Target: nuclear pore complex subunit from Flavobacteriales, possibly a single domain (residues written without a prefix): MQKLFIQGSKITPEISGDPESGQIQIIGRSIPENATGFYKPLLDWINSYKKEPNSKTQLSFHLDYLNSISQKIIYDILEQMVEVNSKSELIVLWKYDEDDEEILDEGKVFKSRFDLDFQLVEVPDN

Starting antibody Fv (heavy chain H:, light chain L:, each numbered sequentially): VH: EVQLVQSGAEVKKPGDSLKISCKGSGYTFTKFDTGWVRQKPGKGLEWMGIIYPRYNVIRYSPSSLGQVSISVDKSISTAYLQWSSLKASDTAMYYCARDLSDNPYAPVPNVYDYWGQGTLVTVSS VL: QSVLTQPPSVSAAPGQKVTISCSGSNSNPGRIYFSWYQQLPETAPKLLIYENNKRPSGIPDRFSGSKSGTSATLGITGLQTGDEADYYCGTIHLYRTKMVFGTGTKVTVL

In silico complex, binder last:
């Protein structure tokens, strides 16, 4: 299974996935003009990964903005990751910058929705 | 010719409200982010926040969040910075500035290639 | 809170070179980009350098920038009296909207 890398931009996050380490990262700003098209490679990759996941998986989000369509796609990602959690260890990190109450509140909503090891992680402002 | 023209100097008292403006011309205003930068007397530059009008995205610095409001009127290509209750510590020069790139897929934001002339706000009792 | 430290002042005679450092403590140097701004007396800042070492159109090549890890340097060669100004570095994280300015450096032409 291949590594995933999608270069980020002003409106789309950087995405990486490494099946050998179990690290999946989504970093940046999510306001894609075509959310379905942008996220399809990640969703396809997760659909393959979840069949034989690493013994330990870490899914991390570090977003400074996301739109409502991106919120819906994150729900879809997390639903697929429930299957990973049924097969092996999964930790979800929701990282937010210091004093970013909007991103923190988004993370609290996702945490309350899923029975996952979902950690809210404050990142120092440097 | 790209220009950002700001509203004139203001002299206010603590507790006053204020809304200052930044009008962009010579470019498609909604394709670019507009940032706000303050400079207190004798001090350096301090980033306050940014608005991307195309997506209605607003981000604030920690010191500006809850203290000031950034907004835009797209129909007149104008960004605003607004206080509901000014403090003496709000005395500063306020600049608006345009982000370099109109490409939504550019990797690097917050590079300011054009600046307004500044709006001096003086808050004294 | 991020701090970008610059020397408070530097000075040199006309025609000489000055360098200005900008030092941060950021933990992720691979996703940090530096920009540099010139502020002439009583004027708005002007962009000199972006993406560590790129010059916008109209900036002469005697202005140069470089990055090493979490630090950056602005170089000014052929110093002119018109270069007497305050200089600020700025950092951004790649794909992030937040930025931080440095403490500023006053350049004096002797």
């Amino acid at each position: 299974m291949q590594k995933l890398f999608i270069q980020g931009s002003k409106i789309t996050p950087e995405i990486s996935g490494d099946p050998e380490s179990g690290q999946i990262q989504i970093i940046g700003r999510s306001i894609p003009e075509n959310a379905t098209g942008f996220y399809k490679p990640l969703l396809d990759w997760i659909n393959s990964y979840k069949k034989e996941p690493n013994s330990k998986t870490q899914l991390s989000f570090h977003l400074d903005y996301l739109n409502s369509i991106s919120q819906k796609i994150i729900y879809d990602i997390l639903e697929q990751m429930v299957e990973v959690n049924s097969k092996s260890e999964l930790i979800v990190l929701w990282k937010y910058d210091e004093d970013d109450e909007e991103i923190l509140d988004e993370g609290k909503v996702f945490k309350s929705r899923f029975d996952l090891d979902f950690q809210l992680v404050e990142v120092p402002d440097n | 010719e790209v220009q950002l023209v700001q509203s004139g100097a203001e002299v206010k008292k603590p507790g006053d409200s204020l809304k200052i403006s930044c009008k962009g011309s010579g470019y498609t205003f909604t394709k670019f982010d507009t940032g706000w930068v303050r400079q207190k007397p004798g001090k350096g530059l301090e980033w306050m926040g940014i608005i991307y009008p195309r997506y209605n995205v607003i981000r604030y610095s920690p010191s500006s969040l809850g203290q000031v409001s950034i907004s835009v009127d797209k129909s007149i290509s104008t960004a605003y910075l607004q206080w509901s209750s000014l403090k003496a510590s709000d005395t500063a020069m306020y600049y608006c500035a345009r982000d370099l790139s109109d490409n939504p897929y550019a990797p690097v934001p917050n590079v300011y290639d054009y600046w307004g002339q500044g709006t001096l706000v003086t808050v004294s009792s | 809170q991020s701090v970008l430290t610059q020397p408070p002042s530097v000075s040199a005679a006309p025609g000489q070179k000055v360098t200005i450092s900008c030092s941060g403590s950021n933990s992720n140097p691979g996703r940090i980009y530096f920009s540099w701004y010139q502020q002439l007396p009583e004027t708005a800042p002007k962009l000199l350098i972006y993406e560590n070492n790129k010059r916008p159109s109209g900036i002469p090549d005697r202005f140069s920038g470089s990055k090493s890890g979490t630090s950056a340097t602005l170089g000014i060669t052929g110093l002119q009296t018109g270069d007497e100004a305050d200089y600020y570095c700025g950092t951004i994280h790649l794909y992030r909207t937040k930025m931080v300015f440095g403490t500023g450096t006053k350049v004096t032409v002797l």

Every structure and outcome here is a computed prediction, and none is a laboratory measurement.

## Variant 1

Problem: H:N103 in CDR-H3 grazes K10, and L:K98 in CDR-L3 grazes D97 and E98. If H:N103K + L:K98N were made, would binding suffer?

Solution: Yes, predicted binding suffers badly, and the Fv can no longer be placed reliably. Adding a positive charge near K10 and removing one near two acids could each be costly.

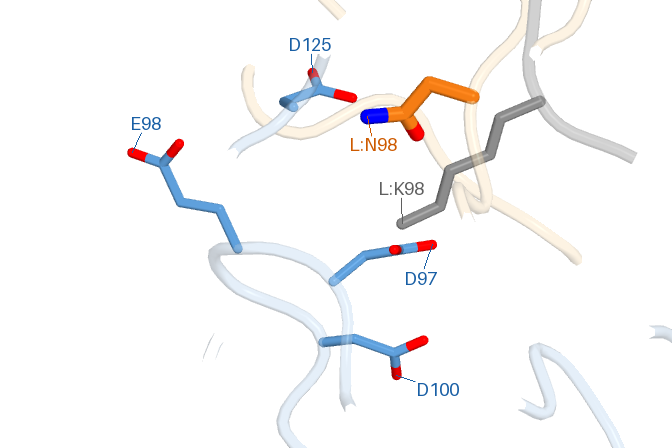
L:K98N overlaid on the template's pose near D97, E98, D100 and D125, with the old side chain gray, the new one orange and target residues blue. These views use one predicted model apiece and draw its polar contacts as dashes; some don't hold up in repeat predictions, and the text doesn't count them.

## Variant 2

Problem: H:Y52 in CDR-H2 brushes K10 and R29, H:P107 in CDR-H3 brushes G8 and S9, and L:P29 in CDR-L1 has no steady partner. Would H:Y52F + H:P107R + L:P29S disrupt binding?

Solution: No, modelled binding looks undisturbed, and the template stays. H:R107 reaches Q7, H:F52 only skims K10, and L:S29 remains free. Apparently none of the old side chains is essential.

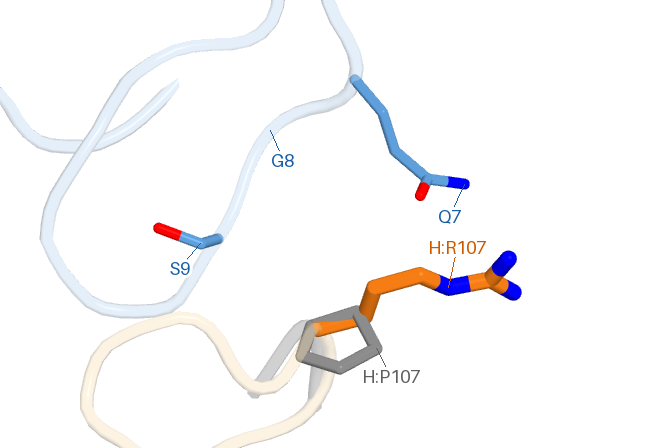
H:P107R beside Q7, G8 and S9.

## Variant 3

Problem: H:N56 in CDR-H2 makes no lasting target contact. Could H:N56I weaken the interaction?

Solution: Unlikely; it is predicted to stay similar, so the template is unchanged. Some contacts appear elsewhere, including H:Y52 against K10, but the isoleucine itself finds no surface to cover.

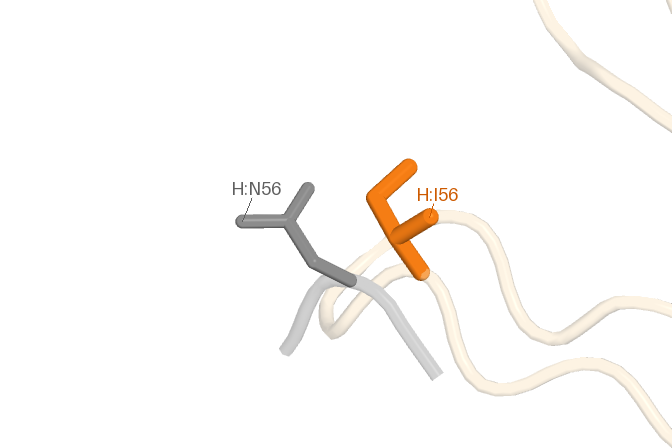
H:N56I, with no target residue close enough to draw.

## Variant 4

Problem: In CDR-H2, H:Y55 lies against I11, I31 and E33, hydrogen-bonding to the last, while H:N56 is free. L:Y95 in CDR-L3 covers G8, S9 and E14. Before I order H:Y55R + H:N56Y + L:Y95M, does it hurt binding?

Solution: Yes, severely in the prediction, which finds no dependable binding mode. Two well-seated aromatic rings go at once and a charge lands by two isoleucines, though the blame cannot be divided.

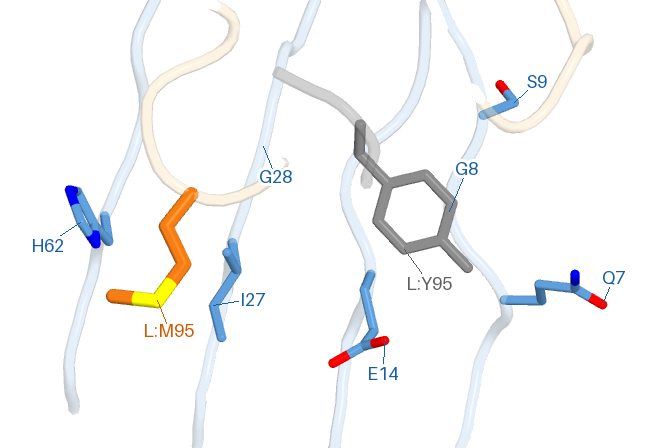
L:Y95M overlaid on the template's pose near G8, S9, E14 and I27.

## Variant 5

Problem: H:R59 in CDR-H2 hydrogen-bonds to the D64 backbone and forms salt bridges with D100 and E102. H:Y105 in CDR-H3 rests on S9 and I11. Does H:R59N + H:Y105K hurt or help?

Solution: It hurts predicted binding greatly, leaving the pose uncertain. Asparagine is too short and neutral to replace arginine among acids, and lysine probably covers I11 less well than a ring.

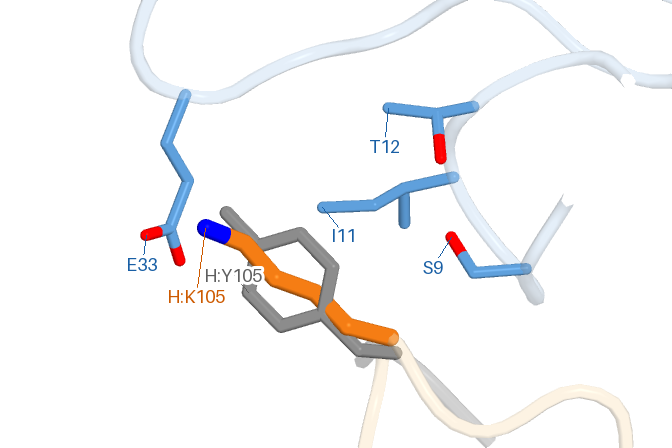
H:Y105K near S9, I11, T12 and E33.

## Variant 6

Problem: L:R31 in CDR-L1 forms a salt bridge with E14, and L:K98 lightly touches D97 and E98. Is binding worse or better with L:R31Y + L:K98S?

Solution: Far worse, as computed, with no trustworthy pose. Both mutations remove positive charge facing acids, a plausible cause. L:K98 has now been replaced in two failing variants, but never alone.

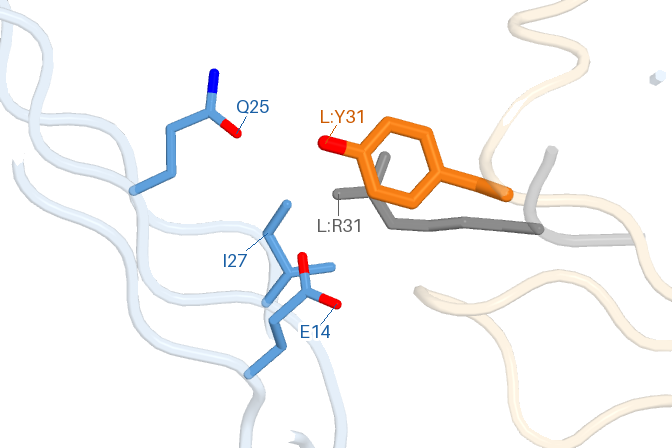
L:R31Y near E14, Q25 and I27.

## Variant 7

Problem: L:R96 in CDR-L3 hydrogen-bonds to H62 and pairs with D97. If L:R96K were made, would binding suffer?

Solution: No, it is expected to hold steady, and the starting design remains the template. Lysine keeps both interactions and adds a backbone hydrogen bond to R29, while its neighbors gain and lose contacts. Either positive side chain seems to serve.

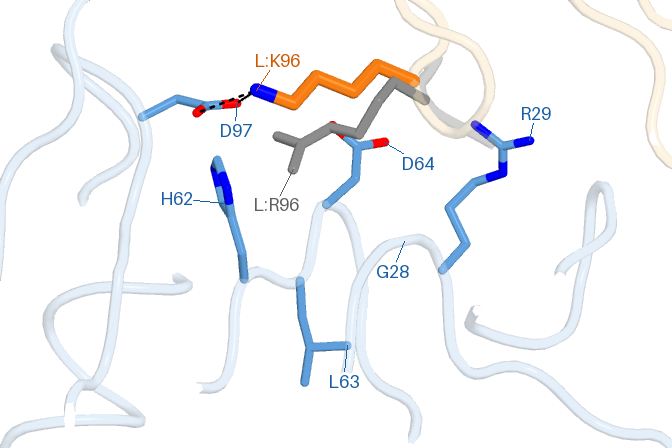
L:R96K among R29, H62, D64 and D97.

## Variant 8

Problem: In CDR-H3, H:S101 has a backbone hydrogen bond with K10 and H:P109 has no steady contact. L:R96 engages H62 and D97. Would H:S101T + H:P109T + L:R96K disrupt binding?

Solution: No, it enhances predicted binding, and this variant becomes the template. L:K96 behaves as before, while H:T101 merely grazes K10 and H:T109 grazes R29. H:Y52 settles against K10, which loses its salt bridge to H:D99. Since L:R96K alone is neutral, the threonines probably contribute, perhaps by reshaping the loop; the contacts offer no clear explanation.

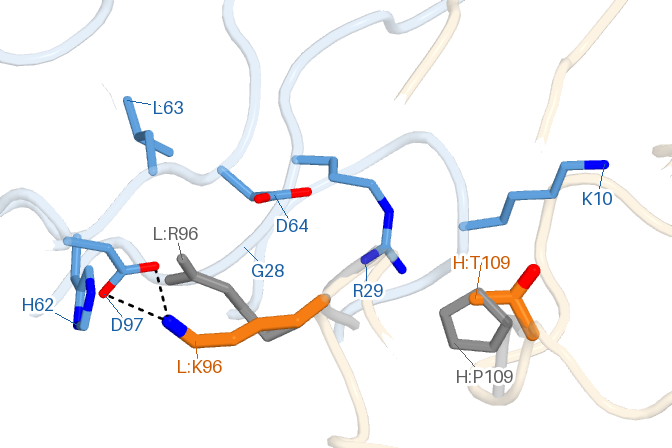
L:R96K and H:P109T with K10, R29, H62 and D97.

## Variant 9

Problem: H:Y55 covers I11 and I31 and hydrogen-bonds to E33, nearby H:V57 meets Y65, and H:Y105 rests on S9 and I11. Could H:Y55K + H:V57F + H:Y105L weaken the interaction?

Solution: Yes, the prediction is far weaker. H:F57 spreads across R29, I31 and Y65, but H:K55 keeps only I31 and H:L105 only S9. Both let go of I11, suggesting that its cover matters more than the added aromatic contact.

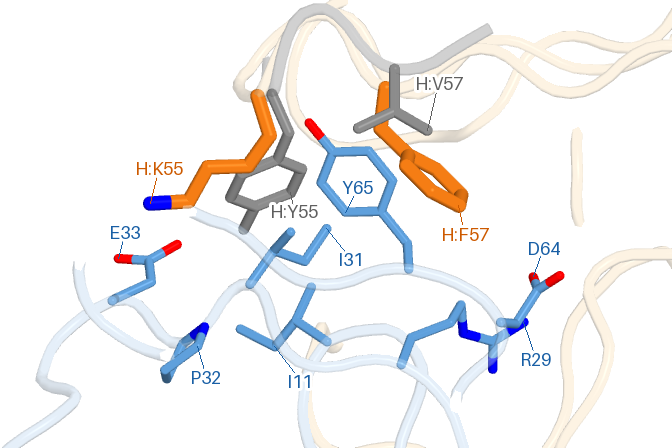
H:Y55K and H:V57F near I11, R29, I31, E33 and Y65.

## Variant 10

Problem: H:Y52 now leans against K10. Before I order H:Y52F, does it hurt binding?

Solution: No, it is essentially neutral in the prediction, and the template stays. Phenylalanine touches K10 more lightly, and the hydroxyl appears dispensable.

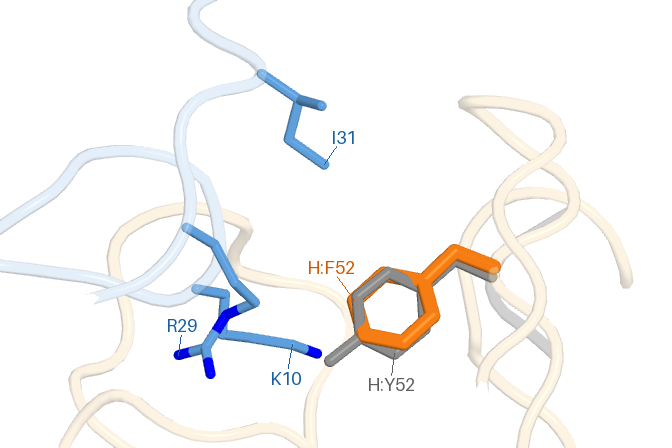
H:Y52F beside K10, R29 and I31.

## Variant 11

Problem: H:P104 in CDR-H3 sits against I11, with backbone hydrogen bonds to S9, K10 and I11. Does H:P104L hurt or help?

Solution: It hurts modelled binding and is set aside. Leucine still touches I11, but of those hydrogen bonds only the one to K10 survives. Proline's rigid ring probably holds the loop in shape for backbone pairing.

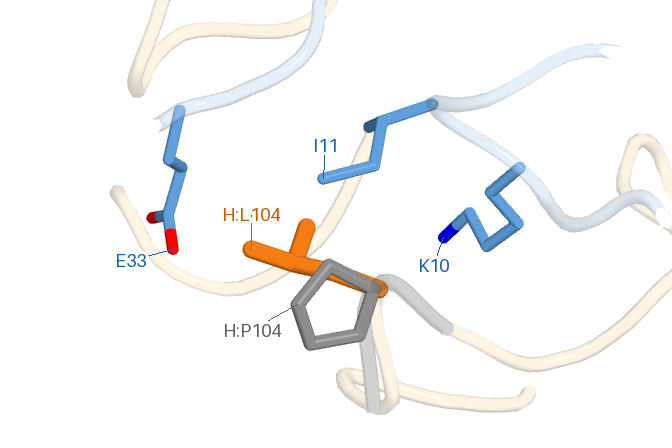
H:P104L near K10, I11 and E33.

## Variant 12

Problem: H:Y55 contacts I11 and I31 and hydrogen-bonds to E33. Is binding worse or better with H:Y55Q?

Solution: Better, as predicted, making this the new template. Glutamine keeps both isoleucine contacts and hydrogen-bonds to K10 instead of E33. H:Y52 gains I31 and L:Y95 gains I27, although H:P104 loses its bond to K10 and H:Y105 leaves S9. A neutral amide may suit a spot where K10 could repel the arginine and lysine tried earlier.

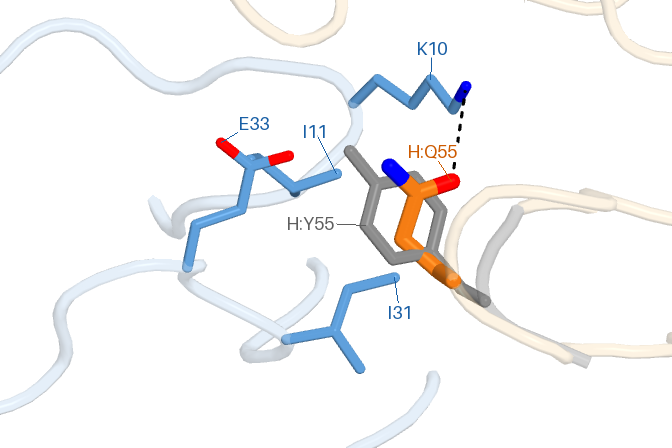
H:Y55Q among K10, I11, I31 and E33.

## Variant 13

Problem: H:P104 rests on I11, and L:Y95 lies over I27 and G28. If H:P104R + L:Y95K were made, would binding suffer?

Solution: Yes, predicted binding falls sharply and no convincing pose emerges. Flexible, charged side chains replace rings at two nonpolar contacts. Losing the proline is already costly with leucine, so the share due to L:Y95K is unknown.

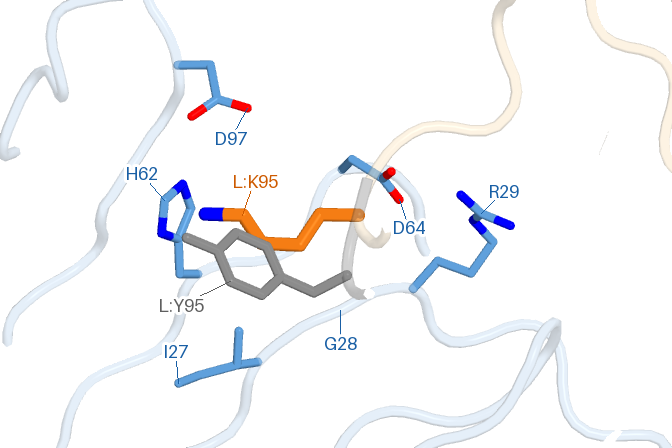
L:Y95K near I27, G28, R29 and H62.

## Variant 14

Problem: H:R59 pairs with D64 and touches Y65. In CDR-L3, L:K96 pairs with D97 and has a backbone hydrogen bond with R29, while L:T97 hydrogen-bonds to D64. Would H:R59Y + L:K96W + L:T97D disrupt binding?

Solution: Yes, modelled binding is heavily disrupted, with no reliable placement. Two salt-bridging charges disappear and an acid arrives beside D64, all likely unwelcome on this negative patch.

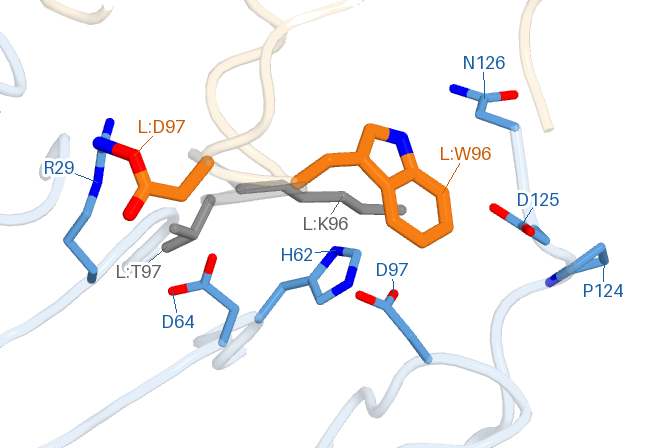
L:K96W and L:T97D near R29, H62, D64 and D97.

## Variant 15

Problem: H:R54 in CDR-H2 forms a salt bridge with E33, and H:P107 skims Q7, G8 and S9. Could H:R54Q + H:P107R weaken the interaction?

Solution: Unlikely; it is predicted to strengthen it, and both mutations enter the template. H:R107 lies against Q7, H:Q54 has no steady partner, and L:K98 loses a salt bridge to D125. The E33 bridge seems expendable. The Q7 contact may help, but it also appears in the neutral variant 2, so neither mutation can claim the gain.

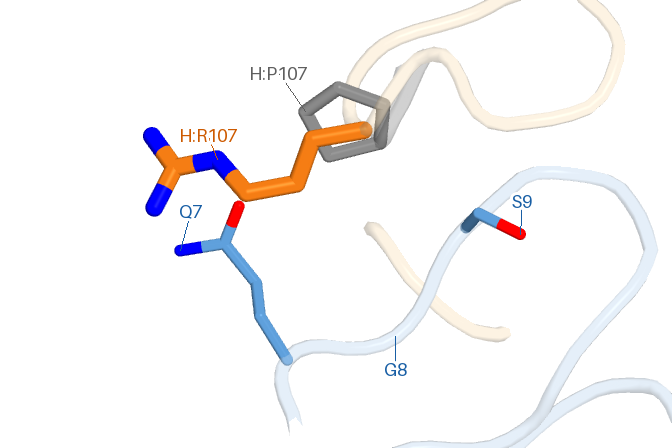
H:P107R next to Q7, G8 and S9.

## Variant 16

Problem: H:Y52 contacts K10 and I31, while H:N103 and L:G30 in CDR-L1 have no steady partners. Before I order H:Y52F + H:N103D + L:G30D, does it hurt binding?

Solution: No, it helps predicted binding, and all three mutations are kept. H:F52 retains both contacts and L:T97 gains a hydrogen bond to R29, but neither aspartate holds the target. H:Y52F alone is neutral in an earlier template, so the aspartates may act through loop shape or longer-range electrostatics; direct contacts leave the gain unexplained.

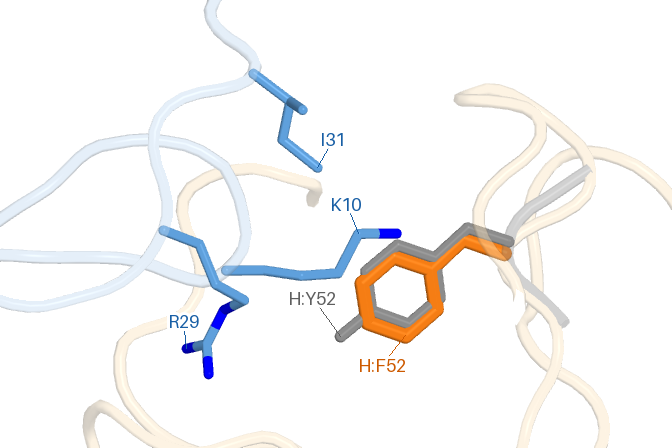
H:Y52F alongside K10, R29 and I31.

## The resulting design

Variant 16 is the best overall, with a confidently modelled interface and far better predicted binding than the start. It carries H:Y52F + H:R54Q + H:Y55Q + H:S101T + H:N103D + H:P107R + H:P109T + L:G30D + L:R96K.

Final sequence: VH: EVQLVQSGAEVKKPGDSLKISCKGSGYTFTKFDTGWVRQKPGKGLEWMGIIFPQQNVIRYSPSSLGQVSISVDKSISTAYLQWSSLKASDTAMYYCARDLTDDPYARVTNVYDYWGQGTLVTVSS VL: QSVLTQPPSVSAAPGQKVTISCSGSNSNPDRIYFSWYQQLPETAPKLLIYENNKRPSGIPDRFSGSKSGTSATLGITGLQTGDEADYYCGTIHLYKTKMVFGTGTKVTVL

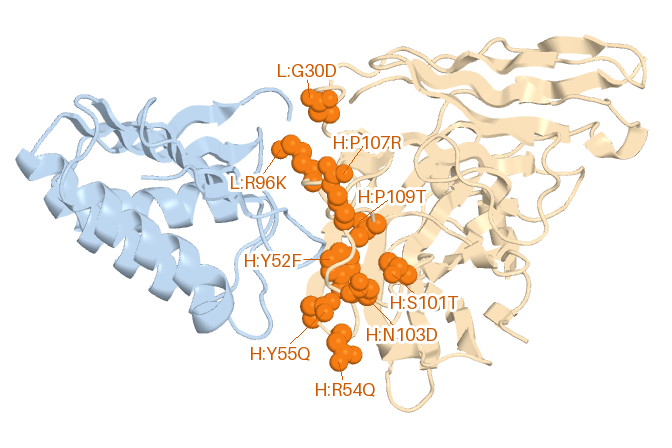
The whole final complex, with the target pale blue, the binder pale orange and side chains that differ from the start as orange spheres.

## What the target wants

The predictions favor a close fit around K10, I11 and I31. H:D33 supplies an acid for K10, H:F52 an aromatic ring, and H:Q55 a neutral amide that hydrogen-bonds to K10 while touching both isoleucines. Rigid H:P104 and aromatic H:Y105 cover I11, the backbones of H:P104 and H:A106 pair with I11 and K10, and H:V57 meets I31 and Y65.

On the acidic side, they favor arginine at H:59 for D64, lysine or arginine at L:96 for D97, and the neutral hydroxyl of L:T97 for D64 and R29. L:Y95 spans G8, E14, I27 and G28 and is best kept as tyrosine.

They disfavor replacing H:P104. On the weaker evidence of combined mutations, they also disfavor positive charges at H:55, H:103, H:105 or L:95, an acid at L:97, and loss of the positive charge at H:59, L:31, L:96 or L:98.